# Reading a Nanobody Interface, One Replacement at a Time

The target is a YchJ-like middle NTF2-like domain-containing protein from Thalassotalea.

Target sequence: MLCLCGSKQNENACCKRIVEGSRVANFPEQLMRSRYYSYAVKNVNYLCNTYTSPQKVASLKADISAWCQQTQWLKLVIHDAENISREEFMQRASNAQSSLLPTVTFSAFFIVDNVYCQMSEKSRFTVEDNQWRYESGDVIEQIEIAKLTRNSPCPCESGKKYKRCCMR

Starting nanobody: QVQLVESGGGLVQAGGTLKLSCAASGSNFFFPKMAWYRQAPGKQRELVASIFVIGLTDYADSVKGRFTISKDNAENTLYLRMNSLKPEDTAVYYCKASLIGLSVIRDYWGQGTQVTVSS

This is the structural model for those sequences.
Amino acid sequence: MLCLCGSKQNENACCKRIVEGSRVANFPEQLMRSRYYSYAVKNVNYLCNTYTSPQKVASLKADISAWCQQTQWLKLVIHDAENISREEFMQRASNAQSSLLPTVTFSAFFIVDNVYCQMSEKSRFTVEDNQWRYESGDVIEQIEIAKLTRNSPCPCESGKKYKRCCMR
Amino acid sequence: QVQLVESGGGLVQAGGTLKLSCAASGSNFFFPKMAWYRQAPGKQRELVASIFVIGLTDYADSVKGRFTISKDNAENTLYLRMNSLKPEDTAVYYCKASLIGLSVIRDYWGQGTQVTVSS
Repeated sequence: MLCLCGSKQNENACCKRIVEGSRVANFPEQLMRSRYYSYAVKNVNYLCNTYTSPQKVASLKADISAWCQQTQWLKLVIHDAENISREEFMQRASNAQSSLLPTVTFSAFFIVDNVYCQMSEKSRFTVEDNQWRYESGDVIEQIEIAKLTRNSPCPCESGKKYKRCCMR
Repeated sequence: QVQLVESGGGLVQAGGTLKLSCAASGSNFFFPKMAWYRQAPGKQRELVASIFVIGLTDYADSVKGRFTISKDNAENTLYLRMNSLKPEDTAVYYCKASLIGLSVIRDYWGQGTQVTVSS
């Protein structure tokens, strides 16, 4: 089965093993793709665990869970990803060469309350406990594209009407 | 630069009704969660009511049955209808809007609107 993150790889060679813990994300893009995959399969624990420690506030799990339950994720598009390995990043940080965090810029498309939406972020990543973690980011877009009716073309691009596809 | 602007506050007699509004400007961002908070003099800011975009609501016990939160998702406008107002509802009421992205979680706050309930 192809990975839901849109990498065109089998999920067992992509996000599924990372989320299950049998593989480690080596690059920020892999972490970002695994977080999208986790939203799509509603793995709230993985989402919460991949934030840096200061972001793990008491309300985090409840807010992420509520948002996961309300959203249906259709597509992820990676626009740019800084390819630096976990080991290379840690070497640069220990040498005081740069405080800049690697980024991944993406758009994700989803449905909530019969509204087709887009969100876009430029996300920054750091290493904590020898693993990539989401550190911070800039919101580029979080907008409504279209309100869907039963007979709208389904935004997943199946060729079906919404009522016979993602609305179900 | 998101700005939240509250309106609809004022002076009202006990037992009266007010409707607060909060309009977002400075961006076309869609906010998955919005809320009203209030702060009385000498007290900590407290949650009054919150709403997710799909209409799931939560209320502080002190306002249940008297206050109603609602949201116009097309206009990104939040409302609070306050009935049976009591002097203890006197406070500055603040609007909060939350962006919940794939990773970013960010809160925006309004400057507040004064509600004064006279006996």

Every structure here is modelled, and every change in binding is a prediction rather than a measurement. Residues are counted sequentially along each chain.

## Across the binding loops

Imagine a version of this binder that differs from the current lead, which for now is the starting nanobody, by three replacements: P32S in CDR1, plus G101P and I105V in CDR3. How would its affinity for the target compare?

Much lower predicted affinity than the lead, so all three are dropped. In the lead, P32 packs against the target's W67, G101 makes a backbone hydrogen bond to the target's Y39, and I105 only grazes the target's Y51, L60 and I64. The mutant's interface can't be modelled reliably, so its new contacts are unknown. Swapping flexible glycine for rigid proline may be part of the trouble, but three replacements made together can't be told apart.

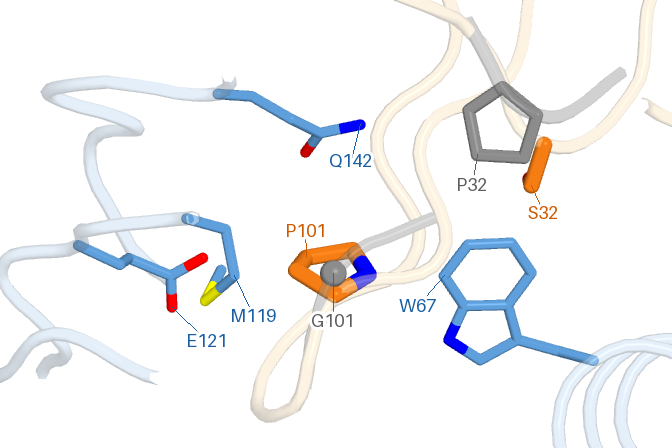
G101P and P32S in close-up, with the old side chains gray, the new ones orange, and the target's W67, M119, E121 and Q142 blue. Here and below, any dashes link polar atoms that lie close in one sampled model; a bond that most other predictions lack is treated as absent in the text.

True or false: combining F30L in CDR1, I54R in CDR2 and S103W in CDR3 would boost the binder's affinity for the target.

False; the predicted affinity goes down, and by a large amount. The lead stays as it was. There, F30 packs on the target's C117, Q142 and I143 and pairs with Q142 backbone to backbone. I54 rests on the target's Q70 and D113, while S103 hydrogen-bonds to R35, makes backbone hydrogen bonds to Y51 and E121, and touches Y134. Once again the model gives no trustworthy placement for the new side chains. The mutant adds a charge at 54 and much more bulk at 103, either of which could hurt, but nothing here says which one does.

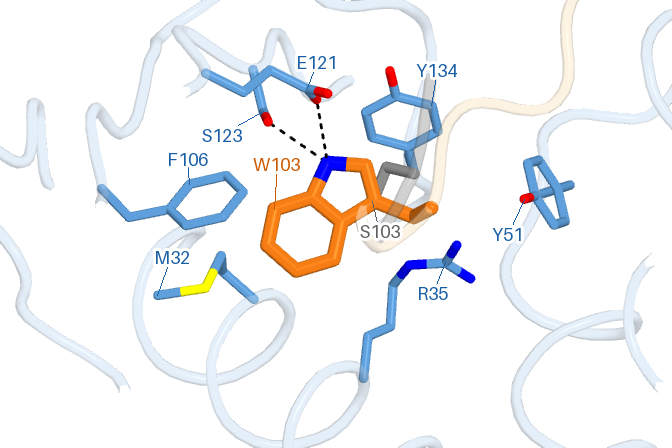
S103W in close-up, with the target's M32, R35, Y51, F106, E121, S123 and Y134.

## The middle of CDR3

Is the S103L variant worth synthesizing if the goal is tighter predicted binding?

Yes, likely worth it: the predicted binding improves, and S103L is carried forward into the current lead. The serine's hydrogen bond to the target's R35 disappears, as does its backbone bond to E121, though the backbone bond to Y51 survives. In exchange, L103 packs against the target's M32, R35, F106, F125 and Y134, where the serine had packed only on Y134. Leucine is larger and greasier than serine, which probably suits a patch with this much hydrophobic surface. The gain comes despite small losses nearby, such as L102's contact with the target's M119.

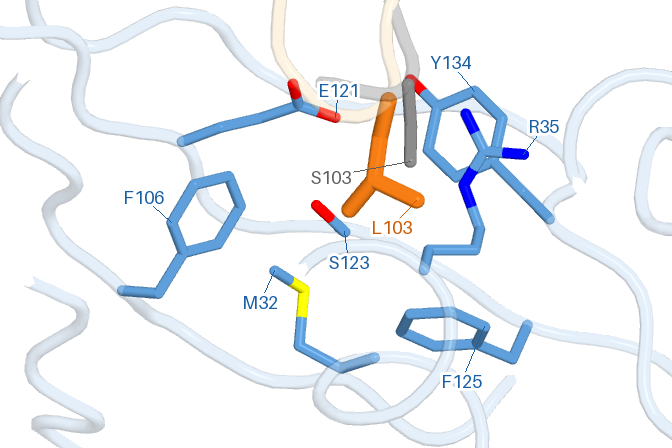
S103L in close-up, with the target's M32, R35, F106, E121, S123, F125 and Y134.

Now imagine a version that differs from the current lead only by V104P, one position further along CDR3. How would its affinity compare?

Far lower, according to the prediction, so V104 stays. In the lead, V104 makes a backbone hydrogen bond to the target's E121 and packs on E121 and V139. P104 loses all of that and leans on the target's Y134 and S136 instead. The disturbance spreads: L99 no longer packs on V139 or Q142, and F30 loses its backbone pairing with Q142. Proline is stiff and has no backbone N–H, so it probably fits poorly in a stretch that relies on backbone bonding.

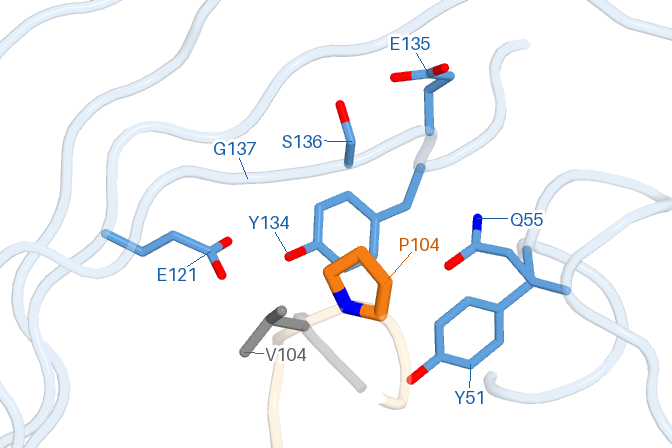
V104P in close-up, with the target's Y51, Q55, E121, Y134, E135, S136 and G137.

## The charged spot in CDR1

True or false: K33Q would boost the binder's affinity for the target.

False; the predicted affinity goes down, and the lead keeps its lysine. K33 forms a salt bridge with the target's D63. Glutamine is polar but uncharged, and Q33 hardly reaches D63 at all. Losing that pairing of opposite charges is the likeliest cost. Two contacts in CDR3 go as well: L102 with the target's M32, and L103 with F125.

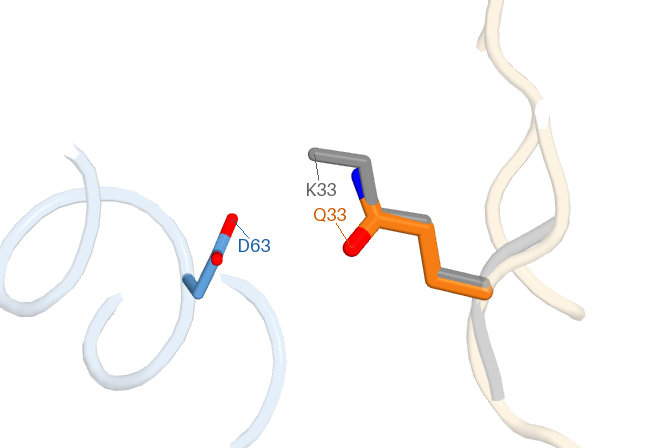
K33Q in close-up, with the target's D63.

## Leucine 102 and its neighbors

Is a mutant carrying V53P in CDR2 with L99I and L102R in CDR3 worth synthesizing, if the aim is a tighter predicted fit to the target?

No, it probably binds much worse, and none of the three is kept. In the lead, V53 packs on the target's V112, and L99 on V139 and Q142. L102 is the busiest of the three: it packs on the target's M32, Y36, Y39, W73 and F106, and its backbone bonds to R35. The modelled interface of the mutant is too uncertain to read contacts from. A charged arginine looks like a poor match for those mostly hydrophobic neighbors, yet the trio can't show how the blame divides.

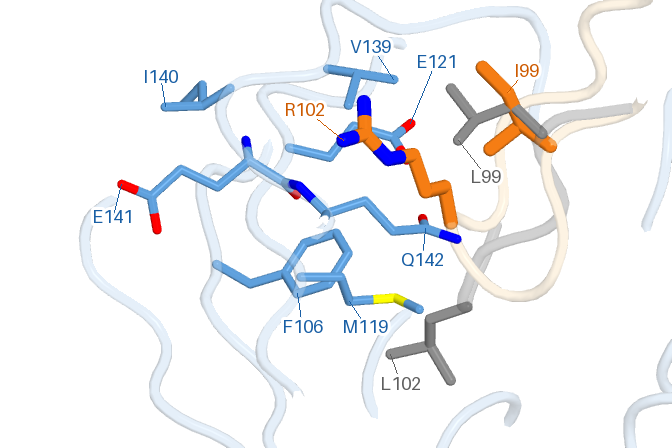
L102R and L99I, laid onto the earlier design's pose, with the target's F106, M119, E121, V139, I140, E141 and Q142.

Imagine instead that only L102G separates the mutant from the current lead. How would its affinity compare?

Much lower than the lead's, by prediction, and this time a single position is responsible. Glycine has no side chain to offer the target's M32, Y36, Y39, W73 and F106, the group that L102 packs against. The mutant's own placement is unreliable, so its remaining contacts can't be described. The natural inference is that the hydrophobic bulk at 102 is something this interface depends on.

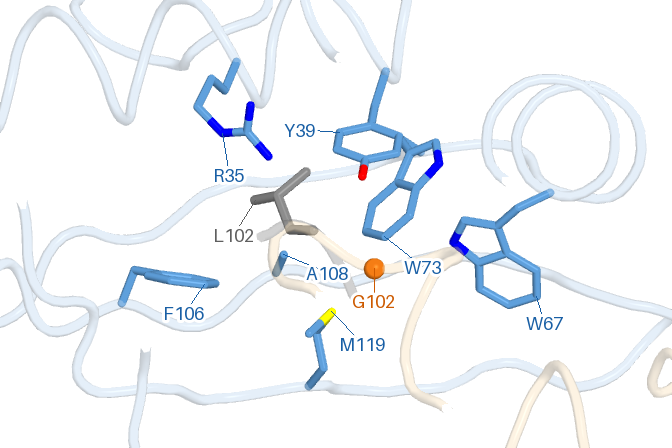
L102G in close-up, with the target's R35, Y39, W67, W73, F106, A108 and M119.

## Position 52 in CDR2

True or false: F52W would boost the binder's affinity for the target.

True, the predicted affinity goes up, and F52W joins S103L in the current lead. F52 already packs on the target's A66, W67 and Q70. W52 keeps all three and adds D63. Tryptophan is the larger aromatic, and the extra surface it covers probably explains the gain. I100, over in CDR3, also picks up a backbone hydrogen bond to the target's W67.

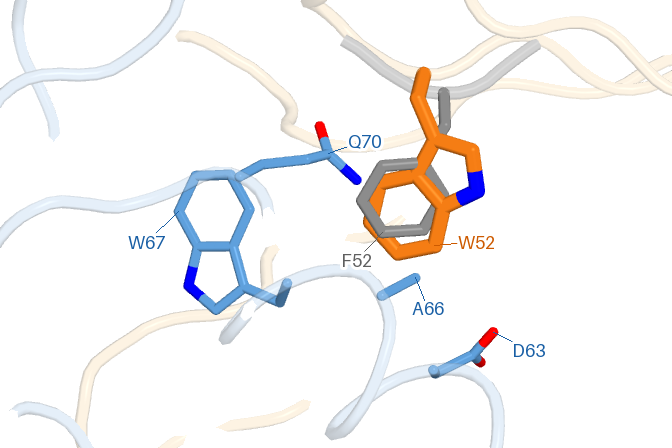
F52W in close-up, with the target's D63, A66, W67 and Q70.

Is W52S worth synthesizing if the goal is higher predicted affinity?

No, it probably binds far worse, so the tryptophan stays. S52 is left with only a faint touch on the target's Q70, where W52 had covered D63, A66, W67 and Q70. Two backbone hydrogen bonds to the target's Q142 vanish too, one from F30 and one from I100. Serine is small and polar, and it likely can't fill the space that a large aromatic occupies.

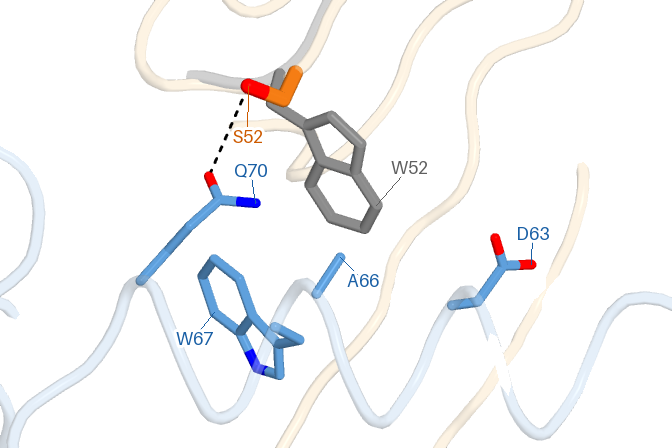
W52S in close-up, with the target's D63, A66, W67 and Q70.

## CDR1 against the target's strands

Imagine a version that differs from the current lead only by P32Y in CDR1. How would its affinity compare?

Lower than the lead's, by prediction, and P32 is retained. The proline's packing on the target's W67 is gone, and Y32 comes only loosely near Q142. Some contacts are gained: S27 hydrogen-bonds to the target's Q142, N28 to E144, and F30 reaches V115. Others are lost, with F29 leaving V139 and E141 and F30 leaving W67. A bulkier side chain at 32 seems to shift the whole loop, and the new polar contacts don't appear to pay for the move.

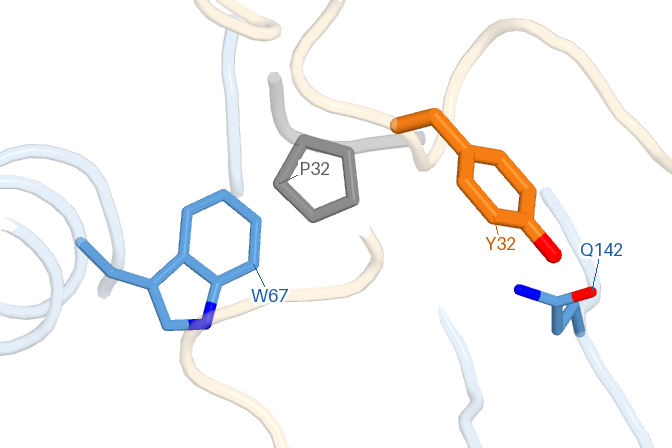
P32Y in close-up, with the target's W67 and Q142.

True or false: F30R, W52L and L103I together would boost the binder's affinity for the target.

False; the predicted affinity drops sharply, and all three are set aside. R30 does form salt bridges with the target's D113 and E144, but it gives up the packing of F30 on W67, F110, C117, Q142 and I143, along with the backbone pairing to Q142. L52 keeps A66 and Q70 but loses D63 and W67. I103 still packs on the target's M32, F106 and Y134, gains S123 and loses R35 and F125. New charge pairs evidently don't rescue the combination, though the share of each replacement remains unknown.

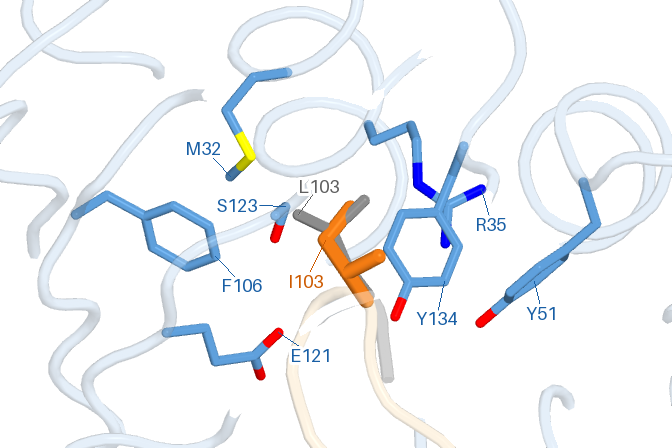
L103I in close-up, with the target's M32, R35, Y51, F106, E121, S123 and Y134.

## Position 100 and the target's W67

Is I100L worth synthesizing if the goal is tighter predicted binding?

Probably not; the predicted binding looks unchanged, and the lead keeps its isoleucine. I100 packs on the target's W67 and makes backbone hydrogen bonds to W67 and Q142. L100 still packs on W67 and keeps the bond to Q142, but it trades the backbone bond to W67 for packing on D63. The two side chains are the same size and equally greasy, which fits the near tie.

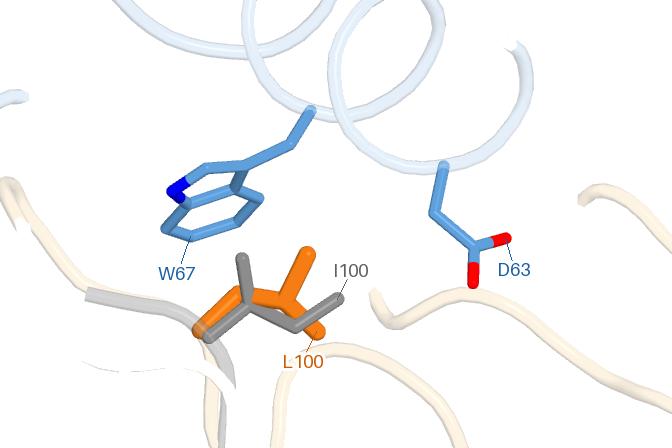
I100L in close-up, with the target's D63 and W67.

Imagine a version with W52F and I54V in CDR2 and I100F in CDR3. How would its affinity compare with the current lead's?

Lower, by prediction, so none of these is adopted. F52 loses the tryptophan's contact with the target's D63, while F100 gains one there and loses its backbone bond to W67. V54 holds on to the target's Q70 and D113, just as I54 does. W52F simply undoes a replacement that had helped on its own, so it is a reasonable suspect, but the effects of I54V and I100F aren't isolated.

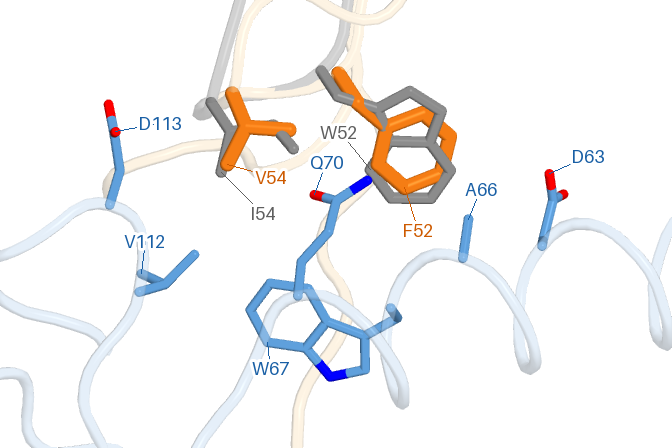
W52F and I54V in close-up, with the target's D63, A66, W67, Q70, V112 and D113.

## Leucine 103 in its patch

True or false: L103V would boost the binder's affinity for the target.

False; the predicted affinity goes down, and L103 stays. V103 keeps its packing on the target's R35, F106 and Y134 and its backbone bond to Y51, but it no longer touches M32 or F125. Valine is equally nonpolar but smaller, so the likely cost is lost reach. A new contact between V104 and the target's G137 doesn't make up for it.

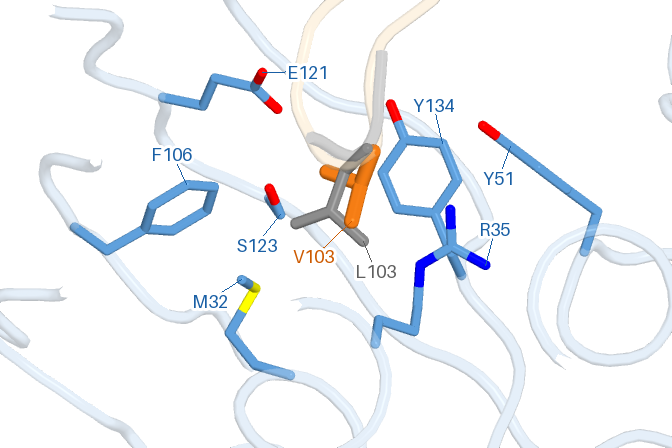
L103V in close-up, with the target's M32, R35, Y51, F106, E121, S123 and Y134.

## Where CDR1 and CDR2 meet the target

Is a mutant with F30I in CDR1 plus V53I and I54T in CDR2 worth synthesizing in the hope of stronger predicted binding?

Yes, likely worth it: the predicted binding improves, and all three replacements are carried forward. I30 keeps its backbone pairing with the target's Q142 and its packing on Q142, I143 and E144, but gives up W67, F110 and C117. I53, like V53, makes only light contact around the target's W67, V112 and D113. T54 still packs on Q70 and D113 and adds a hydrogen bond to Q70. That bond is the clearest gain on view, and threonine's polar group may suit Q70, but the credit belongs to the trio.

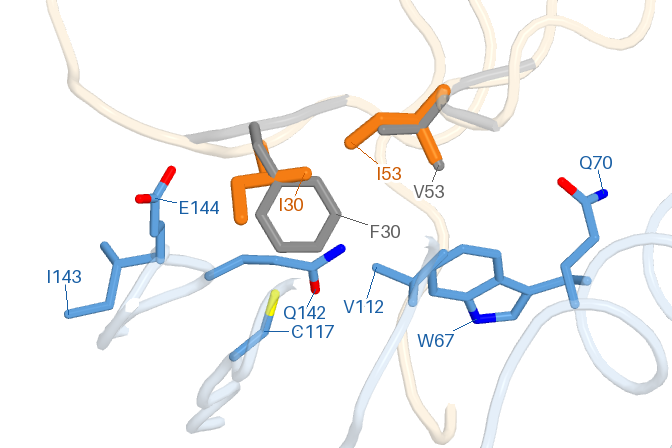
F30I and V53I in close-up, with the target's W67, Q70, V112, C117, Q142, I143 and E144.

## Back along CDR3

Imagine a version that differs from the current lead only by I100S. How would its affinity compare?

Far lower, by prediction, and the isoleucine remains. S100 keeps a backbone bond to the target's W67 but loses the packing on that residue and the backbone bond to Q142. Neighbors rearrange: L102 trades its backbone bond to the target's R35 for one to Y39, and V104 gains one to Y134. Serine is small and polar, so it probably can't replace the greasy contact with W67.

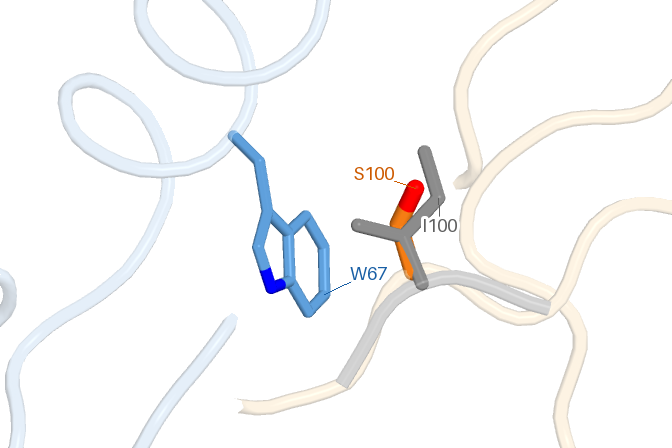
I100S in close-up, with the target's W67.

True or false: N28W in CDR1 with I100L and L103R in CDR3 would boost the binder's affinity for the target.

False; the predicted affinity falls by a large amount, and the lead is unchanged. W28 gains packing on the target's I143, and R103 forms a salt bridge with E121 while packing on M119 and Y134. What goes missing is L103's packing on the target's M32, R35, F106 and F125. I100L alone was close to neutral in an earlier lead, so suspicion shifts toward the other two, and a charge at 103 seems ill suited to that patch. Neither is tested alone.

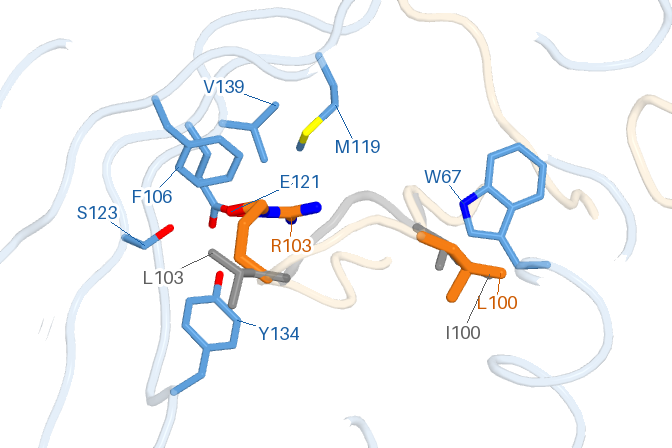
L103R and I100L in close-up, with the target's W67, F106, M119, E121, S123, Y134 and V139.

Is I105V worth synthesizing if the goal is a gain in predicted affinity?

Probably not; the predicted binding looks unchanged, and I105 stays. V105 still packs on the target's Y51 but lets go of I64, and V104 loses its packing on E121. Valine is only slightly smaller than isoleucine, and this edge of the interface seems to tolerate the difference.

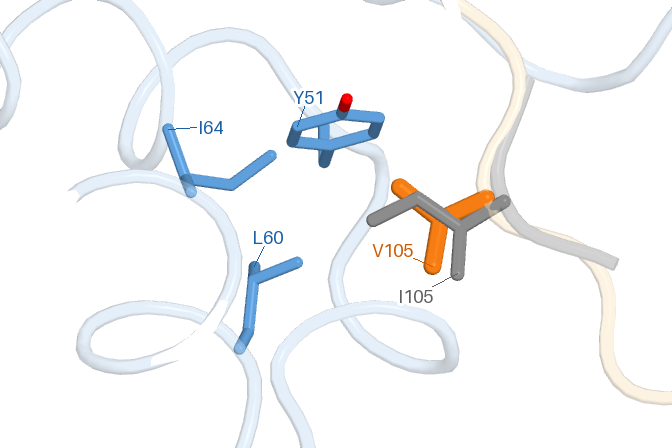
I105V in close-up, with the target's Y51, L60 and I64.

## What this target wants from a binder

The best design overall carries F30I, F52W, V53I, I54T and S103L, and its predicted binding is far better than that of the starting nanobody.

Final nanobody: QVQLVESGGGLVQAGGTLKLSCAASGSNFIFPKMAWYRQAPGKQRELVASIWITGLTDYADSVKGRFTISKDNAENTLYLRMNSLKPEDTAVYYCKASLIGLLVIRDYWGQGTQVTVSS

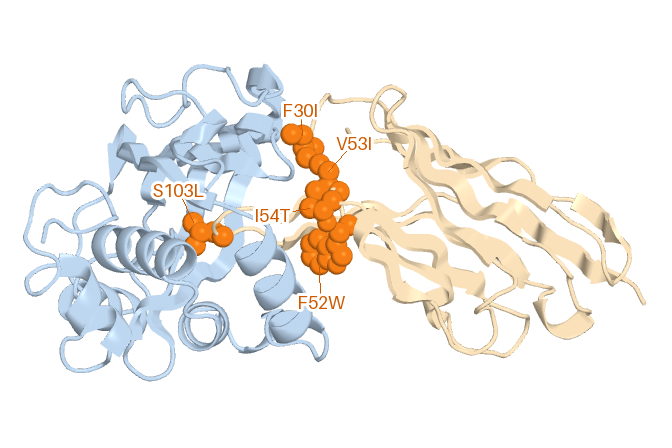
The whole final complex, with the target pale blue, the binder pale orange, and the side chains that differ from the start shown as orange spheres.

The predictions favor a CDR3 that presents hydrophobic side chains to the target. Position 102 needs real bulk: leucine meets M32, Y36, Y39, W73 and F106, and cutting it back to glycine is predicted to be very costly. Position 103 favors leucine over both serine and valine; isoleucine, tryptophan and arginine appear there only in combinations that do badly. Position 100 accepts isoleucine or leucine against W67, but not serine. Position 104 should avoid proline, while 105 takes isoleucine or valine about equally well.

In CDR2, position 52 calls for a large aromatic, with tryptophan ahead of phenylalanine and serine far behind. In CDR1, the predictions favor keeping a positive charge at 33 to face D63, and proline rather than tyrosine at 32, beside W67. Isoleucine at 30 and 53 and threonine at 54 look favorable as a set, but their separate contributions are unknown.

The broader lesson is to match the chemistry already in place. A charge pays at 33, where an acidic partner waits. Elsewhere, the mutants that introduce arginine are all predicted to do much worse, even when new salt bridges form, though each also carries other replacements.